Scientist: The target is DinB, the damage-inducible protein from bacteria, with this sequence: MSASEPTLQLWRTQARYNSWMNDNLFESCASLTDEQRKRNLGAFFASIHGTLNHLLLADRVWLGRIRGEPFAVTSLDQELYGDFDTLRHERQLTDASLTRLVAEFGCDDLARVVSYRRISGGEAKALPLPVLMTHLFNHQIHHRGQLTTLLSQLGVDYGATDLIAMPGELL
The starting design is a 66-residue minibinder: MRERLKRLSDEEARRVKRELVAKLRAAGGDINALSPDDQLAIRIIYAYMEEQGESGEFDRALALAQ
Which part of the target does it cover?

Colleague: It covers a surface built from helices and loops. One loop runs from the target's Asn40 to Phe45 and shows two aromatic rings, Phe44 and Phe45. Another, Thr74 to Gln78, offers small polar residues, Leu76 and the acidic Asp77. Arg118, Ile119 and Ser120 form a third patch. The helices add Arg65 and several histidines: His54, His139, His142 and His143. The binder meets most of this with its helix 3. The structures are computed, and so are the outcomes: each verdict comes from a structure prediction model's scoring of the interface, and no experiment has confirmed any of them.

Scientist: The first candidate is Glu51→Leu, in the binder's helix 3. Glu51 forms a salt bridge with the target's Arg65, lies against Leu76, Arg118 and Ile119, and hydrogen-bonds around Ile119 and Ser120. Does binding go up, down or stay flat?

Colleague: Down, by prediction, so the parent sequence stays as it is. The model can't place Leu51 with confidence, so its new contacts are unknown. A likely reason is charge: leucine has none to offer Arg65.

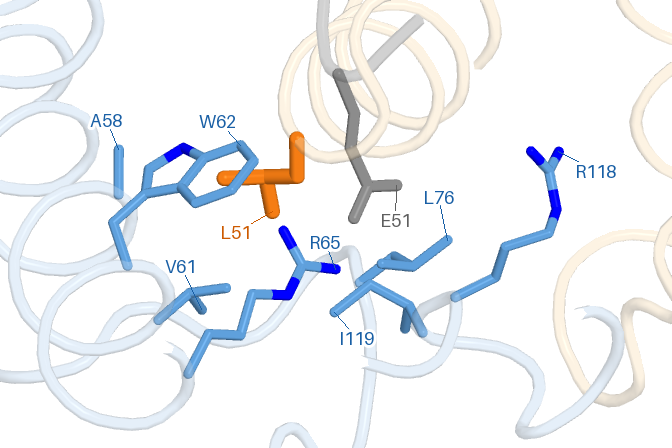
Close-up of Glu51→Leu, with the old side chain in gray, the new one in orange and target residues including Arg65, Leu76, Arg118 and Ile119 in blue. Each close-up shows one of several predicted models, with close polar atoms joined by dashes; the discussion ignores those that don't recur across predictions.

Scientist: Next is Tyr48→Arg, also in helix 3. Tyr48 rests on the target's Ser75, Leu76 and Ser120. Is this candidate a tighter or a looser binder than the parent sequence?

Colleague: Tighter, the model predicts, and the change is carried forward. Arg48 keeps only the contact with Ser120, while the binder's Asn32 gains a hydrogen bond to the backbone of Asn40. The contacts at position 48 shrink, so they don't explain the gain.

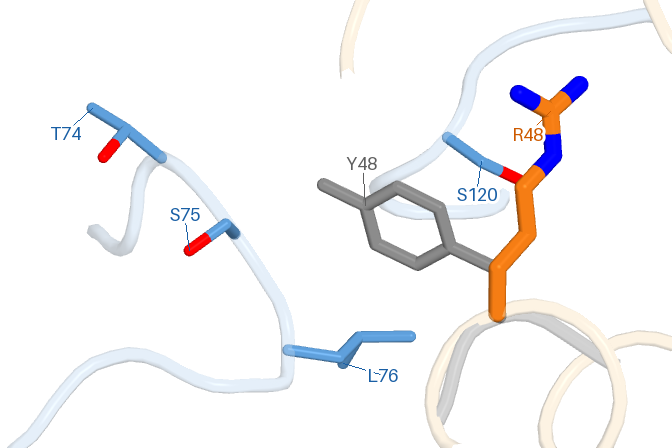
Close-up of Tyr48→Arg beside the target's Thr74, Ser75, Leu76 and Ser120.

Scientist: Now two changes together: Lys6→Ile + Glu51→Asp. Lys6, in helix 1, only grazes Thr74 and Ser75. Glu51 has the salt bridge to Arg65 and the contacts around Leu76, Arg118, Ile119 and Ser120. Would the pair tighten or loosen the grip on the target?

Colleague: Tighten it, according to the prediction, and both changes join the parent sequence. Ile6 now sits against Ser75. Asp51 is shorter and touches less, but it keeps the salt bridge to Arg65, the contact with Leu76 and a hydrogen bond to the backbone of Ile119. Retaining the acid probably matters here, though the pair doesn't show which change brings the benefit.

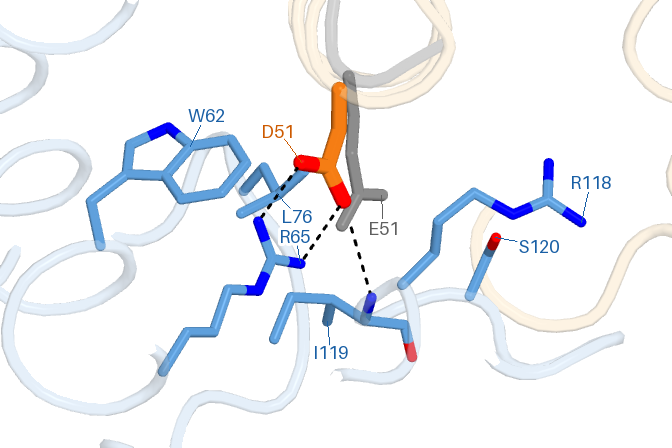
Close-up of Glu51→Asp with the target's Trp62, Arg65, Leu76, Arg118, Ile119 and Ser120.

Scientist: The next candidate has three changes: Ile6→Thr + Ile31→Leu + Phe58→Glu. Ile6 meets Ser75. Ile31, in a loop, and Phe58, in helix 4, both press on the target's Phe44. What's the verdict: tighter, looser or the same?

Colleague: Looser, and by a large margin in the prediction, so none of the three is kept. The model gives no reliable placement for any of the new side chains. Putting a charged glutamate where a ring met Phe44 is a plausible cause, but the blame can't be divided among the three.

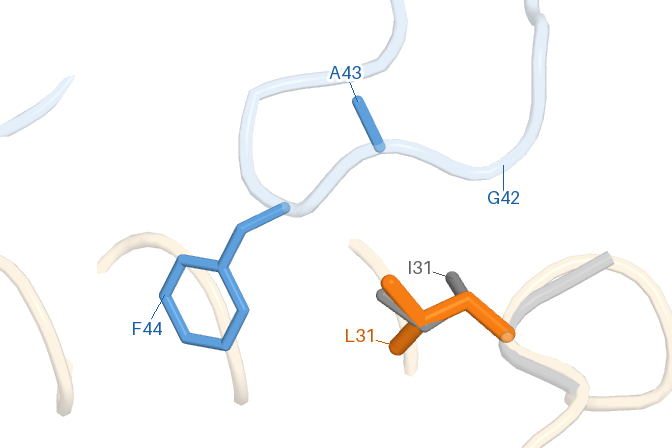
Close-up of Ile31→Leu near the target's Gly42, Ala43 and Phe44.

Scientist: Then Asp59→Glu, in helix 4. Asp59 has only marginal contact with Phe44, His142 and Gln146. Up, down or flat?

Colleague: Up, as predicted binding goes, and Glu59 enters the parent sequence. It hydrogen-bonds to the target's His142. The acid is the same but the side chain is longer, which probably lets it reach a partner that aspartate only brushed. Nearby, the binder's Leu64 also picks up contacts with Ala43 and Thr149.

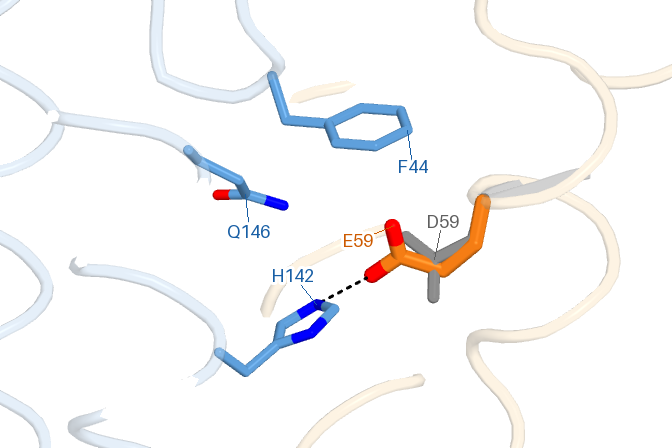
Close-up of Asp59→Glu with the target's Phe44, His142 and Gln146.

Scientist: Next, Arg48→Met + Leu62→Val. Arg48 lies against Ser120, and Leu62, in a loop, against Phe44. Is the result tighter or looser than the parent sequence?

Colleague: Neither; predicted affinity matches the parent sequence, which is left unchanged. Val62 still meets Phe44, as one greasy side chain replacing another might. Met48 makes no lasting contact. Other contacts shift in both directions: Asp51 gains Arg118, while Leu64 loses Ala43 and Thr149.

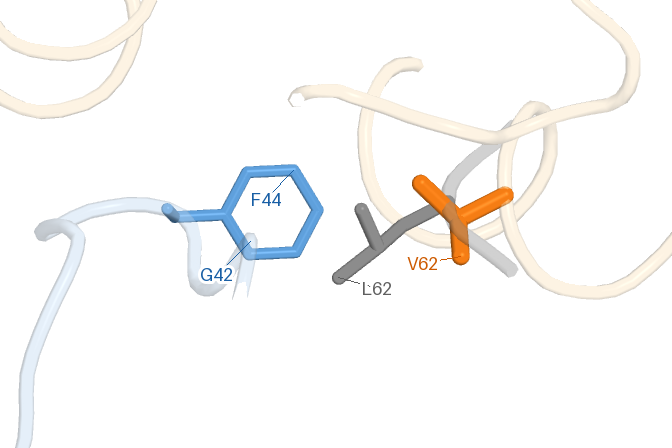
Close-up of Leu62→Val beside the target's Gly42 and Phe44.

Scientist: Now Tyr46→Thr + Arg48→Met, both in helix 3. Tyr46 packs against Phe44, Phe45 and His143, and Arg48 touches Ser120. Would this tighten or loosen the grip?

Colleague: Loosen it, with a large predicted drop, so the parent sequence keeps both residues. Neither new side chain can be positioned with any certainty. Threonine is small and has no ring to set against Phe44 and Phe45, which may account for much of the loss, but this pair alone can't prove it.

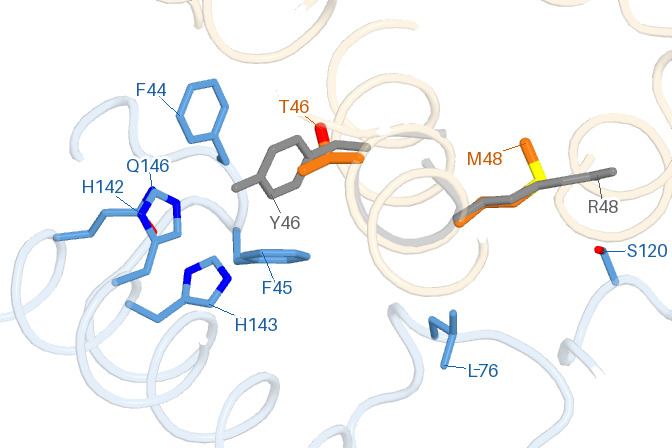
Close-up of Tyr46→Thr and Arg48→Met with target residues including Phe44, Phe45, Ser120 and His143.

Scientist: Another triple in helix 3: Leu40→Glu + Arg48→Met + Gln52→Asp. Leu40 scarcely reaches Asp77, Arg48 touches Ser120, and Gln52 packs on Arg118 and hydrogen-bonds to it. Tighter, looser or the same?

Colleague: The same, by prediction, and nothing is carried forward. Asp52 replaces the hydrogen bond with a salt bridge to Arg118, as opposite charges should allow. Glu40 has no stable contact, and Met48 only skims Leu76 and Ser120. A gain at one position could be hiding a loss at another.

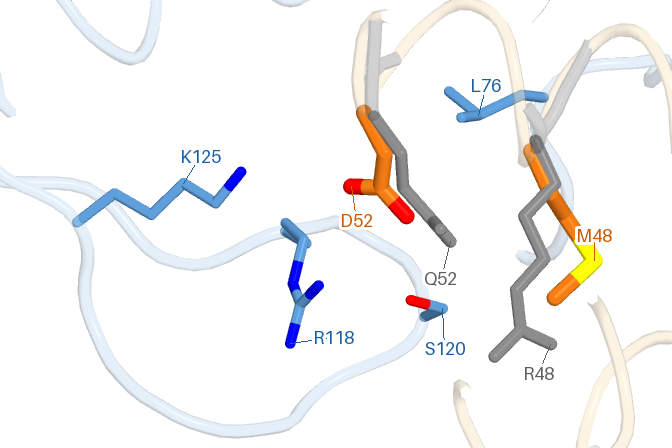
Close-up of Gln52→Asp and Arg48→Met with the target's Leu76, Arg118, Ser120 and Lys125.

Scientist: What about Arg48→Met alone? The arginine still has just its contact with Ser120. Up, down or flat?

Colleague: Down, and the predicted fall is large, so Arg48 stays. Met48 makes only slight contact with Leu76. Elsewhere the binder's Asp10 loses its salt bridge with Arg118, and Ile31 and Ile42 come away from Phe44. Those losses fit the result, but they don't explain why the same change came out level in two combinations. Its effect seems to depend on what accompanies it.

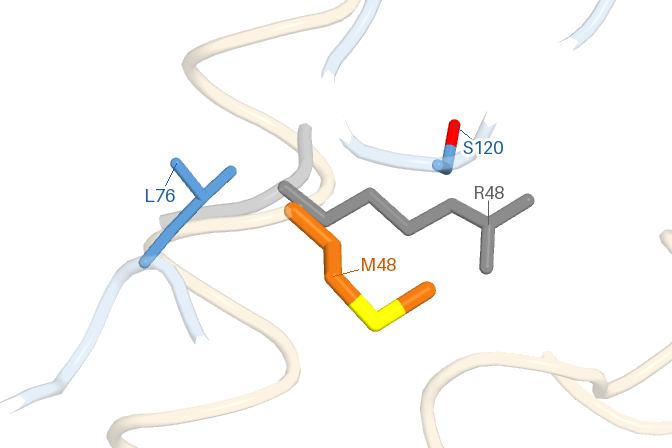
Close-up of Arg48→Met beside the target's Leu76 and Ser120.

Scientist: Back to position 51, with Asp51→Tyr. Asp51 holds the salt bridge with Arg65 and packs on Leu76. Is the tyrosine version a tighter or a looser binder?

Colleague: Looser, by a wide predicted margin, and the aspartate is retained. The model has no trustworthy position for Tyr51. As with leucine earlier, the acid that paired with Arg65 is gone, and that is the likeliest reason.

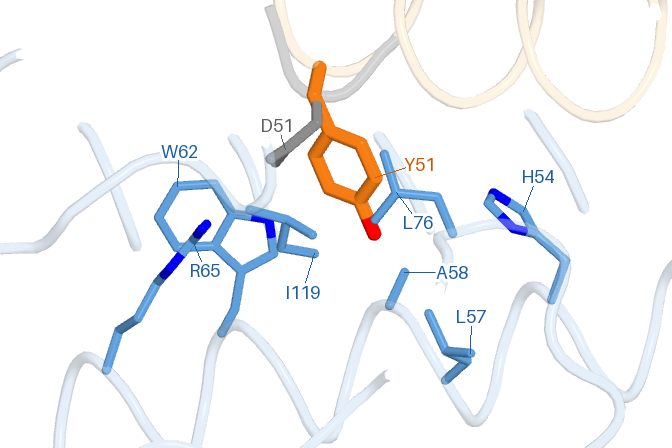
Close-up of Asp51→Tyr with target residues including His54, Trp62, Arg65, Leu76 and Ile119.

Scientist: Next door is Glu50→Gln. Glu50 hydrogen-bonds to three target histidines, His54, His139 and His143, and packs on the last two. Would glutamine tighten or loosen the grip?

Colleague: Loosen it, the model expects, so Glu50 remains. Yet Gln50 shows exactly the same contacts. What changes is the charge, and a negative side chain probably suits a cluster of histidines better than a neutral one.

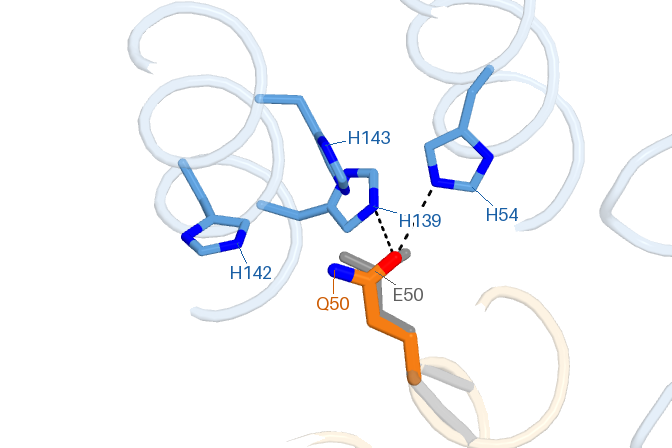
Close-up of Glu50→Gln among the target's His54, His139, His142 and His143.

Scientist: Now Tyr46→Met by itself. The tyrosine packs on Phe44, Phe45 and His143. What's the verdict?

Colleague: Looser, and again the predicted loss is large; the parent sequence keeps Tyr46. Met46 holds on to Phe44 but not to Phe45 or His143. Methionine is greasy but has no aromatic ring, so the ring itself seems to matter here.

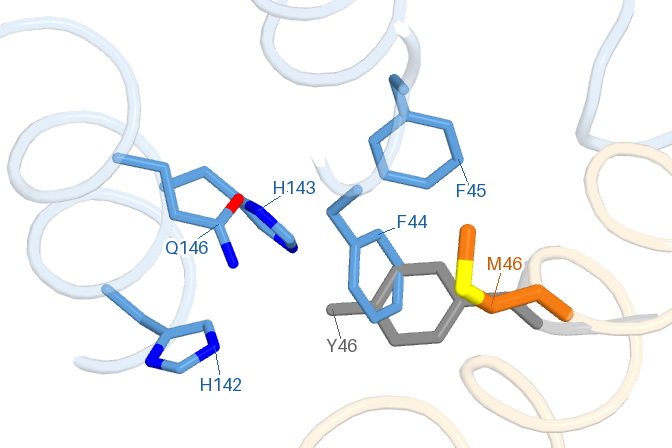
Close-up of Tyr46→Met with the target's Phe44, Phe45, His142, His143 and Gln146.

Scientist: And Phe58→His, in helix 4, where the phenylalanine packs on Phe44? Up, down or flat?

Colleague: Down, with another large predicted drop, so Phe58 stays. The placement of His58 is too uncertain to read. Histidine also has a ring, but a more polar one, which is probably a poorer match for Phe44.

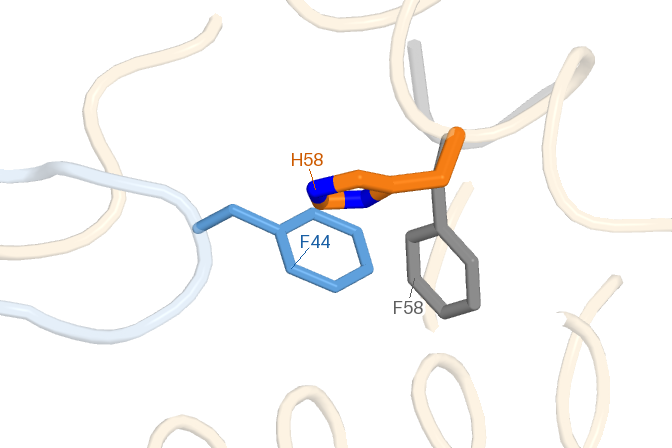
Close-up of Phe58→His facing the target's Phe44.

Scientist: Then Phe58→Tyr + Ala65→Val. Phe58 still faces Phe44, and the backbone of Ala65, in a loop, hydrogen-bonds to the target's Gln153. Tighter or looser than the parent sequence?

Colleague: Much looser, by prediction, and neither change is adopted. Tyr58 keeps its contact with Phe44, but Val65 has no lasting contact, and neighboring Leu64 lets go of Ala43, Thr149 and Leu150. The lost contacts lie around the loop, though the pair doesn't separate the two effects.

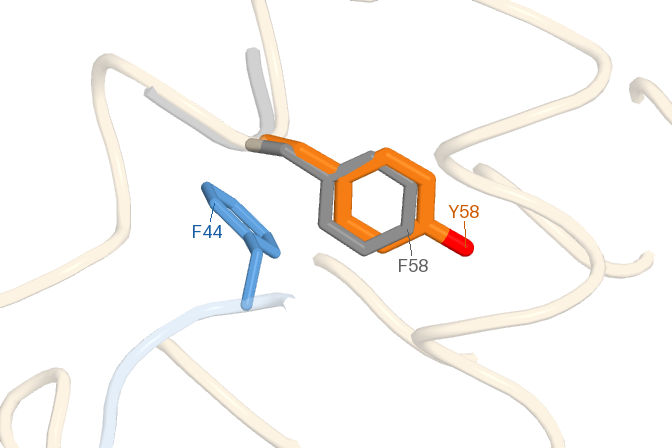
Close-up of Phe58→Tyr facing the target's Phe44.

Scientist: Another triple: Asp30→Arg + Leu40→Glu + Gln52→Asp. Asp30, in a loop, has no settled contact, Leu40 barely meets Asp77, and Gln52 packs on and hydrogen-bonds to Arg118. Would this tighten or loosen the grip?

Colleague: Tighten it, the prediction says, and all three changes are carried forward. Arg30 and Glu40 make no stable contact. Asp52 packs on Arg118 and forms a salt bridge with it, and Asp51 now reaches Arg118 too. Added negative charge beside that arginine is the likeliest help, but the share of each change is unknown.

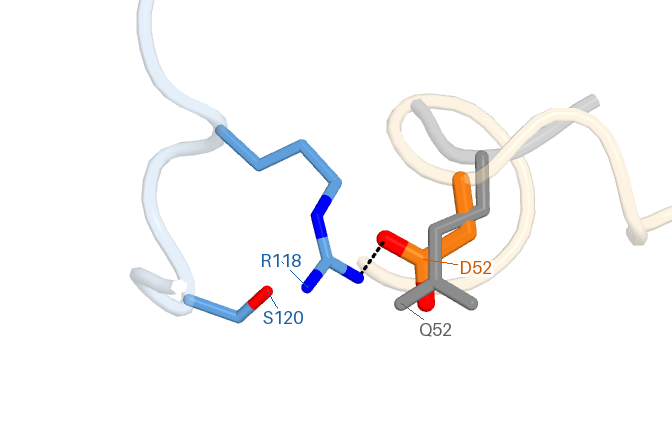
Close-up of Gln52→Asp with the target's Arg118 and Ser120.

Scientist: And Ile44→Leu, in helix 3, where the isoleucine packs on Asp77? Tighter, looser or the same?

Colleague: The same, as far as the model can tell, so Ile44 stays. Leu44 also packs on Asp77, and the two side chains are alike in size and greasiness. Asp51 loses its contact with Arg118, without a visible cost.

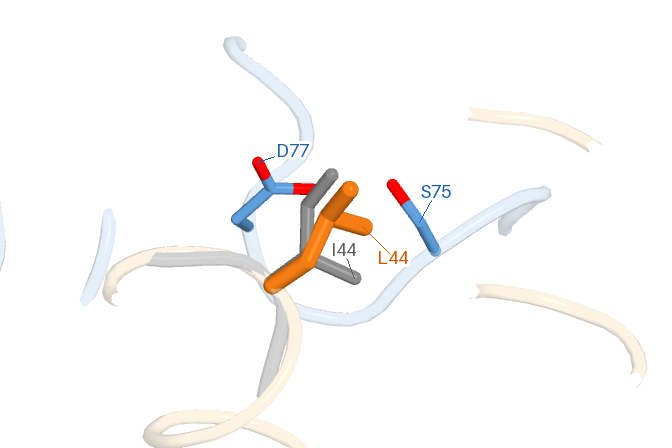
Close-up of Ile44→Leu with the target's Ser75 and Asp77.

Scientist: So which sequence comes out best overall?

Colleague: The parent sequence as it now stands, with Lys6→Ile, Asp30→Arg, Leu40→Glu, Tyr48→Arg, Glu51→Asp, Gln52→Asp and Asp59→Glu. It is predicted to bind far better than the starting design: MRERLIRLSDEEARRVKRELVAKLRAAGGRINALSPDDQEAIRIIYARMEDDGESGEFERALALAQ

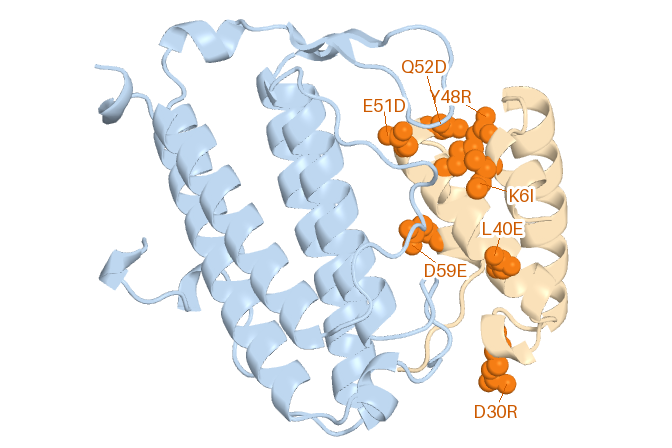
The whole complex, with the target in pale blue, the binder in pale orange and the side chains that differ from the start as orange spheres.

Scientist: What does this target want from a binder, then?

Colleague: The predictions favor acids facing its basic and histidine-rich patches. Position 51 needs one for Arg65: aspartate serves, while leucine and tyrosine both lose. Position 50 favors glutamate over glutamine near the histidines, and glutamate at 59 reaches His142. Aspartate at 52 pairs with Arg118, though it was only ever tried alongside other changes.

The target's Phe44 and Phe45 call for aromatic and greasy partners. Tyr46 looks hard to replace: methionine fails alone, and threonine fails in a pair. Phe58 also looks best left alone, since histidine loses badly, while glutamate and tyrosine appear only in losing combinations. Positions 44 and 62 seem more tolerant of similar greasy residues, though valine at 62 was tested only with another change.

Arginine at 48 is favored over tyrosine, and over methionine when that is the only change, for reasons the contacts leave open. The things to avoid are removing the acid at 50 or 51, giving up the ring at 46, and assuming that a change will behave the same way in different company.